Nanobody mutants against an HPt domain-containing protein

Target, an HPt domain-containing protein: MARRDLSGAVEFSRLEDFTLNDALVIEEVLNLFQQQAQLWAPLLEASHEGWRDAAHTIKGAASGIGAMKLSELAHAAEHGDVEGAPTRLERLKTGLDEALMDVAAYLHELQLKSLKG

Starting nanobody binder (both chains numbered sequentially): QVQLQESGGGLVQAGGSLRLSCTTSGFIGSIQTLSWFRQAPGEEREFVGAILREVDLTYYADSVKGRFTISRDNAKNTFYLQMNSLKTEDTAVYYCAAAKAFLIGDPPEDEYDYWGQGTQVTVSS

In silico complex, binder last:
């Protein structure tokens, strides 16, 4: 069920392996990712002075939870020229939204499992 | 700006123990990952271990698992590397590093935003 709701934007097995499948730690990390995304998203505009720093931060966080496509988009935005930034930032926003949908679905499954246990 | 300062390095015999400290200062509220790296002469710098500040998750390179432990003291803005059962191959300059992002696994060095100056650890046989 849960696997069919996921877009494949996040490979959660990476996070599961490093946390030894500790569901509480996994939940805390993913909640932190969602929380930080609310801070990053407004900065992803070429007219905003902090867009490159935001892209740099997203790159690391995305890699950490297994969102490798998002990490690649963030890397491209961070290292691209100013002239192409609007296009790269729009792709980055789309990638962030896709990762957030997978994170929300995964968290929902963890909460359902916790209620059964 | 965040500043990092290592201390506690020195000479120790194989089988011994040593504790390194990394004191953080500046705008430390933005830091999510604190890590130790090391570099032996003529070698590339390598990851040793890390702690995620918000969730207290620690993880380590395979070469040091079971021997090294990372901990922190928030009252002192300091995190530590406790090194036990030291081997001659642990001889290196040890660096602390910090990142604004939470980093898991073996992230590239350019993911770290701040670095200390390094402290020498020498393990004699």
């Amino acid at each position: 069920m849960a696997r069919r709701d996921l877009s494949g934007a996040v490979e959660f097995s990476r996070l599961e392996d490093f946390t030894l499948n500790d569901a509480l730690v996994i939940e805390e990390v993913l909640n932190l990712f969602q929380q930080q995304a609310q801070l990053w998203a407004p900065l992803l505009e070429a007219s905003h002075e902090g867009w490159r720093d935001a892209a740099h931060t997203i790159k690391g966080a995305a890699s950490g939870i297994g969102a490798m496509k998002l990490s690649e988009l963030a890397h491209a935005a961070e290292h691209g020229d100013v002239e192409g930034a609007p296009t790269r930032l729009e792709r980055l926003k789309t990638g962030l939204d896709e990762a957030l949908m997978d994170v929300a679905a995964y968290l929902h499954e963890l909460q359902l499992k916790s209620l059964k246990g | 700006q965040v500043q990092l300062q290592e201390s506690g390095g020195g000479l120790v015999q194989a089988g011994g123990s040593l504790r390194l400290s990394c004191t953080t200062s500046g705008f430390i509220g933005s830091i999510q990952t604190l890590s130790w790296f090391r570099q032996a002469p003529g070698e590339e710098r390598e990851f040793v271990g890390a702690i995620l500040r918000e969730v207290d998750l620690t993880y380590y390179a395979d070469s040091v698992k079971g021997r090294f432990t990372i901990s922190r003291d928030n009252a002192k803005n300091t995190f530590y590397l406790q090194m036990n059962s030291l081997k001659t191959e642990d001889t290196a300059v040890y660096y602390c590093a910090a990142a604004k992002a939470f980093l898991i696994g073996d992230p590239p060095e350019d993911e770290y935003d701040y670095w200390g100056q390094g402290t020498q650890v020498t393990v004699s046989s």

All structures and binding effects here are model predictions, so experiments might show something different.

What is the predicted effect of V55H on the binder's affinity for the target?

Result: Predicted affinity decreases. The binder's Val55, in CDR2, rests against target Glu28 and Val29, whereas the histidine mutant cannot be placed reliably on the target. A larger, more polar ring may fit poorly against this helix. The starting design remains the current lead.

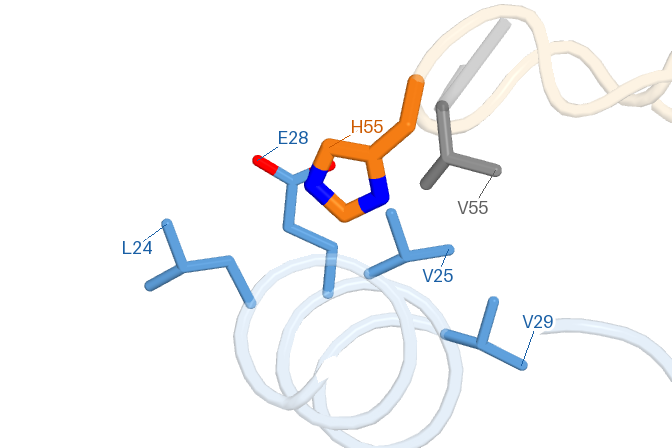
V55H overlaid on the earlier design's pose near target Glu28 and Val29, with the old side chain gray, the new one orange and target residues blue. Only one of the repeated predictions is pictured each time, with dashes for its possible hydrogen bonds; the description keeps to bonds found in a majority of the models.

Are L52F and I104F together likely to strengthen binding?

Result: No, they are predicted to weaken it. Binder Leu52 in CDR2 only grazes target Val29, while Ile104 in CDR3 lies against target Phe18 and Gly64 and makes a backbone hydrogen bond to Arg14. The mutant has no dependable pose and is dropped. Aromatic bulk may be the problem, but neither change can be blamed alone.

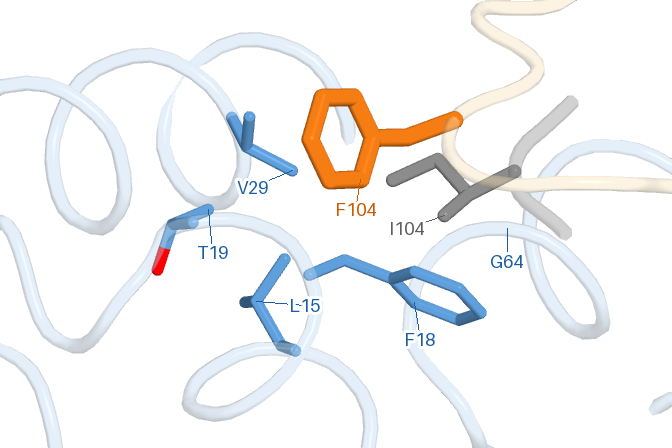
I104F with target Leu15, Phe18 and Gly64.

Should I worry that F102Y might harm binding?

Result: Yes, binding is predicted to worsen. Binder Phe102, in CDR3, sits in a nonpolar patch formed by target Val29, Leu32, Phe33, Ala61 and Ile65. Tyrosine adds a hydroxyl that probably lacks room or a hydrogen-bond partner there. No convincing complex emerges, and the current lead stands.

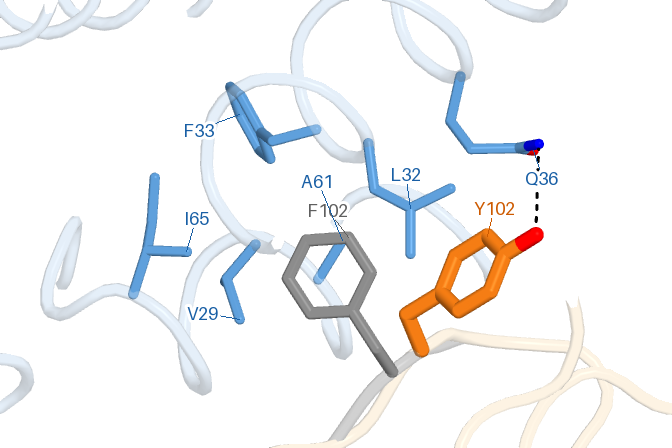
F102Y among target Val29, Leu32, Phe33, Ala61 and Ile65.

Evaluate the effect of E111R on predicted affinity.

Result: Computed affinity falls. Binder Glu111, in CDR3, forms a salt bridge with target Lys59. Arginine would put two positive charges together, which may explain why the mutant finds no reliable binding position. Glu111 stays.

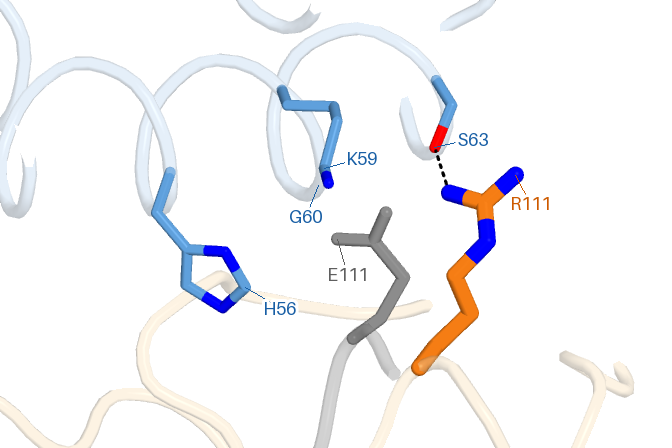
E111R near target His56 and Lys59.

Is E54R combined with V55L likely to strengthen binding?

Result: No, the pair is predicted to be about neutral. In CDR2, binder residue 54 touches target Leu32 as either glutamate or arginine. Leu55 keeps valine's contacts with target Glu28 and Val29 and adds Leu32, while binder Phe102 loses target Ile65. The gain and loss may offset each other, and neither change is kept.

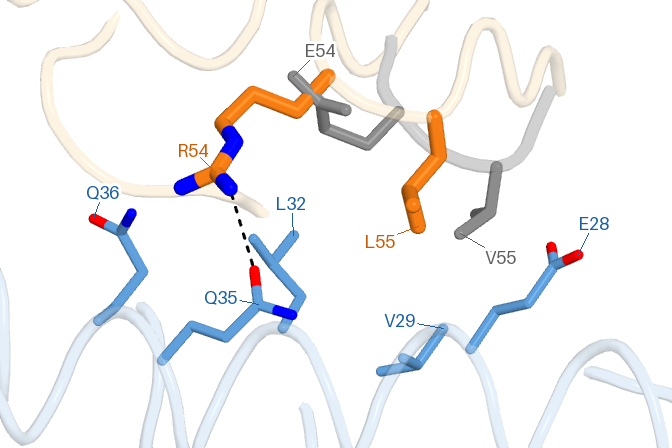
E54R and V55L beside target Glu28, Val29 and Leu32.

Is there reason to fear that I104L might hurt binding?

Result: No, it is predicted to enhance it. Binder Leu104 still meets target Phe18 and Gly64, although the backbone hydrogen bond to Arg14 goes. Elsewhere, binder Phe102 gains target Gln36, and binder Ala101 loses target Gly60. Leucine branches farther from the backbone and may fit this surface better, though the contacts alone do not explain the gain. This mutant becomes the current lead.

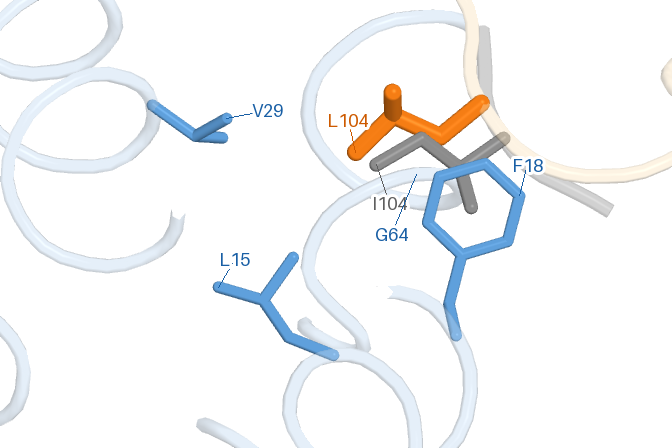
I104L with target Leu15, Phe18 and Gly64.

How does L104G affect predicted affinity?

Result: Modelled affinity drops sharply. Glycine removes the binder side chain that covers target Phe18 and Gly64, and the mutant has no trustworthy pose. Lost nonpolar packing and a floppier CDR3 are both plausible causes. Leu104 stays.

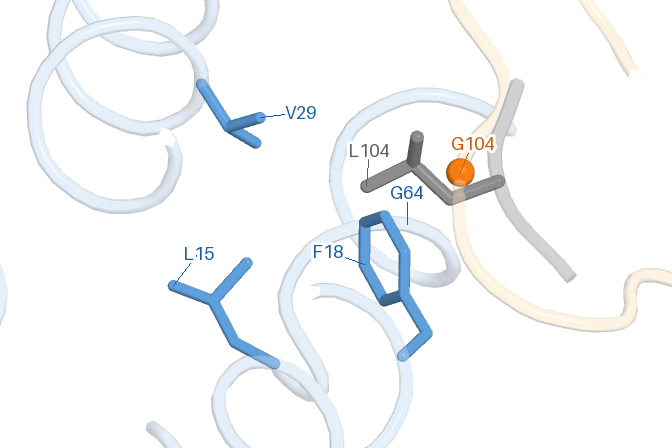
L104G near target Phe18 and Gly64.

Is E54M likely to tighten binding?

Result: No, weaker binding is predicted. Binder Met54 contacts target Leu32 just as glutamate does, but neighboring Val55 loses its contact with target Val29. A more hydrophobic side chain apparently brings no benefit here and may shift CDR2. The change is dropped.

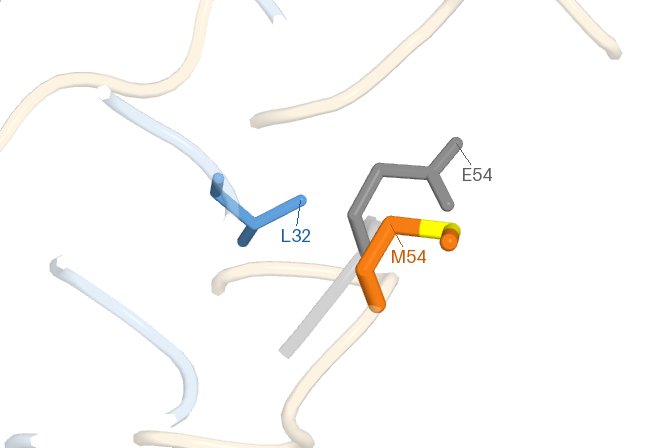
E54M beside target Leu32.

Should I be concerned that D113S might impair binding?

Result: Yes, binding is expected to suffer. Binder Asp113, in CDR3, hydrogen-bonds to target His56, which the shorter serine hardly reaches. Binder Lys100 gains a salt bridge to target Asp53, and binder Ala101 gains contacts with Gly60 and Ala61. However, binder Leu57, Phe102 and Glu111 lose their links to target Phe18, Gln36 and Lys59, respectively. Aspartate may help position the whole loop, and it is retained.

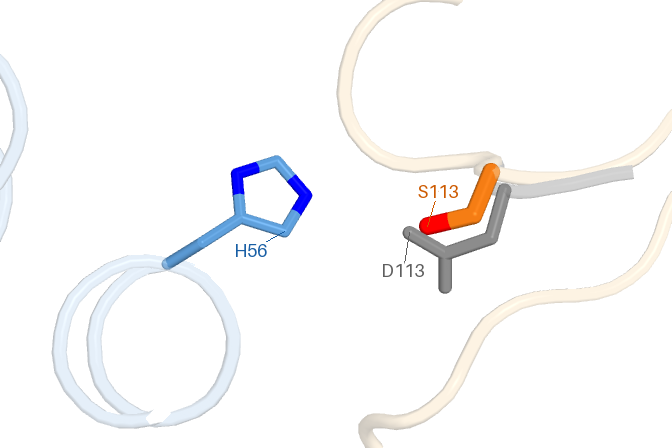
D113S beside target His56.

Evaluate the effect of Q32N on computed affinity.

Result: Predicted affinity decreases. The binder's Gln32, in CDR1, brushes the target's Leu32 and Gln36. Asparagine, one carbon shorter, brushes only Gln36, and binder Val55 loses target Val29. Reach may matter even for so light a contact, and the current lead keeps glutamine.

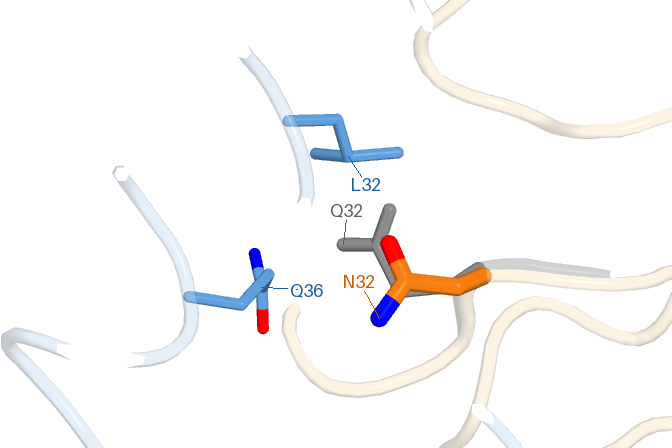
Binder Q32N near target Leu32 and Gln36.

Is D110S likely to improve binding?

Result: No, it is predicted to weaken it. Binder Asp110, in CDR3, lightly touches target His56 and Lys59. Serine makes no consistent target contact, and binder Val55 again loses target Val29. The negative charge may provide a useful attraction to Lys59 even without a salt bridge. Asp110 stays.

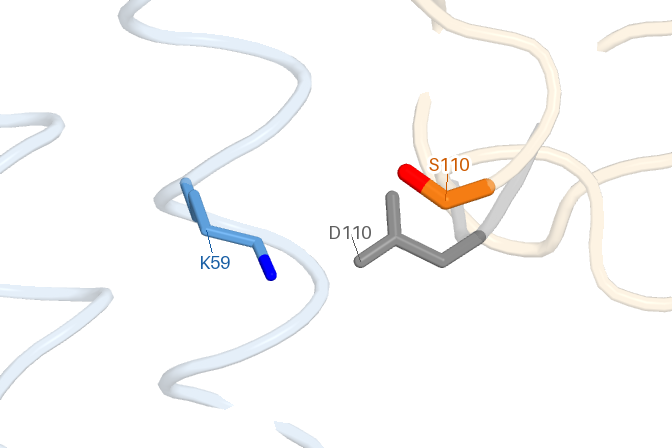
D110S near target Lys59.

With Leu104 now in the binder, should I worry about F102Y?

Result: Yes, binding is predicted to be far worse. Binder Phe102 now contacts target Leu32, Phe33, Gln36, Ala61 and Ile65, and the tyrosine mutant again lacks a reliable pose. Even with polar Gln36 nearby, the site seems not to accommodate the hydroxyl. The current lead is unchanged.

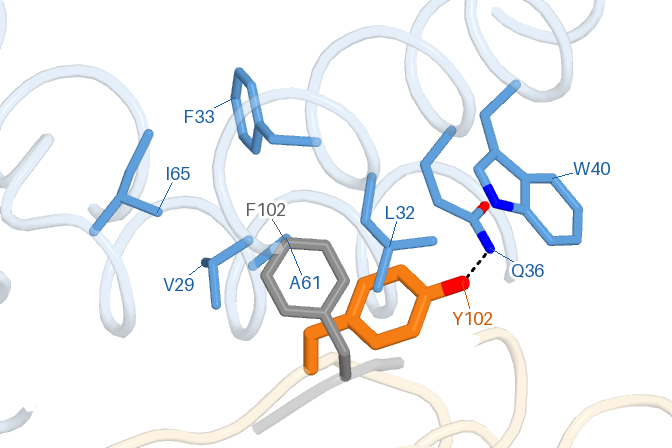
F102Y among target Leu32, Phe33, Gln36, Ala61 and Ile65.

What do V55N and L103H together do to predicted affinity?

Result: Computed affinity falls steeply. In the current lead, Val55 lies against target Glu28, Val29 and Leu32, and Leu103 in CDR3 covers target Gly60. Both changes put polar groups where nonpolar side chains pack, which probably makes burial costlier. The mutant cannot be placed with confidence and is dropped, with each change's share unknown.

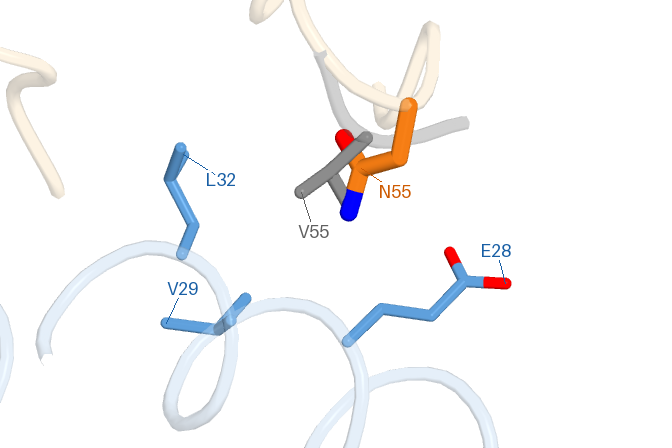
V55N overlaid on the earlier design's pose beside target Glu28, Val29 and Leu32.

Are E54D and F102I together likely to strengthen binding?

Result: Yes, stronger binding is predicted. Binder Asp54 keeps the contact with target Leu32, and Ile102 also touches Leu32 while giving up phenylalanine's other partners. Binder Gln32 now settles against target Leu32, and binder Ala101 regains target Gly60. Smaller side chains may let the loops sit closer, though neither change can be credited alone. Both are carried into the current lead.

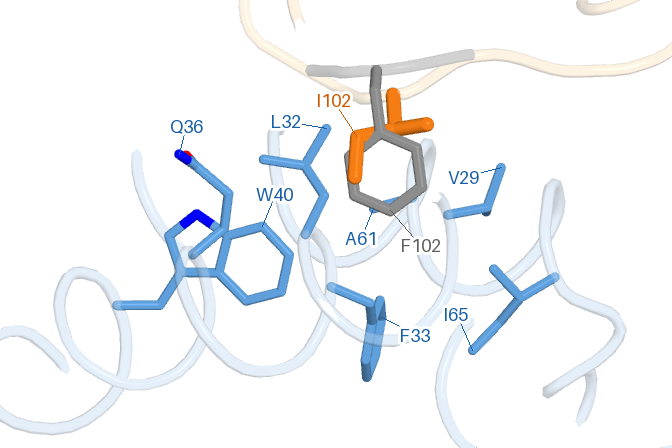
F102I with target Leu32, Phe33, Gln36 and Ala61.

Should I worry that L104Y might damage binding?

Result: Yes, predicted binding worsens greatly. Binder Leu104 rests on target Phe18 and Gly64, whereas the tyrosine mutant yields no credible complex. Its long, rigid ring and hydroxyl probably fit poorly so near the target's backbone. Leucine is retained.

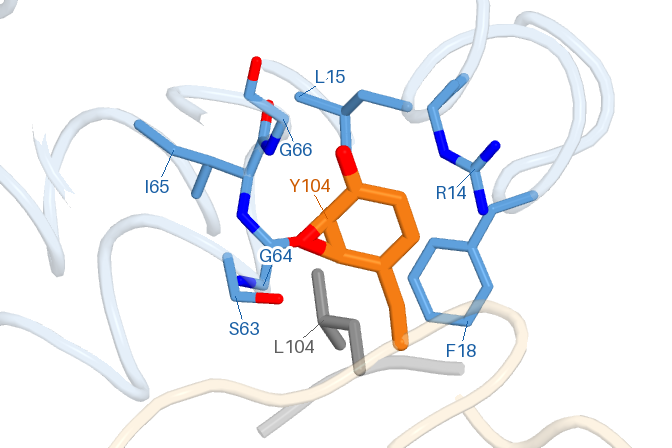
L104Y near target Arg14, Phe18 and Gly64.

Evaluate the effect of I102V on predicted affinity.

Result: Predicted affinity increases. Binder Val102 keeps isoleucine's contact with target Leu32 using one carbon fewer, while binder Val55 loses its own contact with that residue. No new contact explains the gain, but a preference for compact side chains would fit every mutant at position 102. This mutant becomes the current lead.

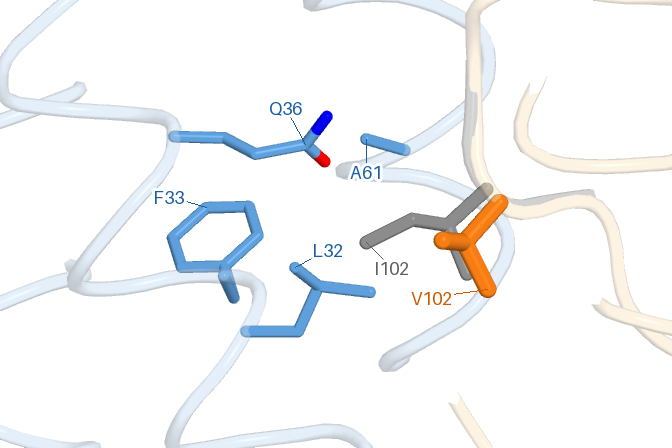
I102V with target Leu32, Phe33, Gln36 and Ala61.

The best design overall carries E54D, F102V and I104L. It is predicted to bind far better than the starting nanobody, and its interface is modelled with confidence.

Final sequence: QVQLQESGGGLVQAGGSLRLSCTTSGFIGSIQTLSWFRQAPGEEREFVGAILRDVDLTYYADSVKGRFTISRDNAKNTFYLQMNSLKTEDTAVYYCAAAKAVLLGDPPEDEYDYWGQGTQVTVSS

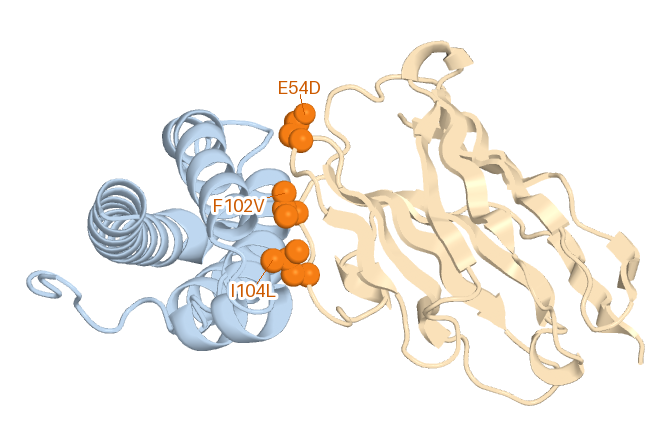
The final complex, with the target pale blue, the binder pale orange and the side chains changed by E54D, F102V and I104L as orange spheres.

Against this target, the predictions favor a CDR3 that lays small to medium nonpolar side chains on the helices. Binder Ala101 meets target Thr57, Gly60 and Ala61, Val102 meets target Leu32, and Leu103 covers target Gly60. At binder position 104, leucine suits target Phe18 and Gly64 best of the residues tried.

In CDR2, the favored design has Asp54 against target Leu32 and an aliphatic residue at 55 against target Glu28 and Val29. Binder Asp56 makes a backbone hydrogen bond to target Glu28, and binder Leu57 and Tyr59 both touch target Phe18, though these three positions are not varied.

The predictions also favor keeping binder Gln32 and the acidic Asp110, Glu111 and Asp113, with the acids facing target His56 and Lys59. They disfavor removing or reversing those charges, tyrosine at 102 or 104, glycine at 104, methionine at 54 and histidine at 55. Fit appears to matter more here than how many target residues a side chain touches.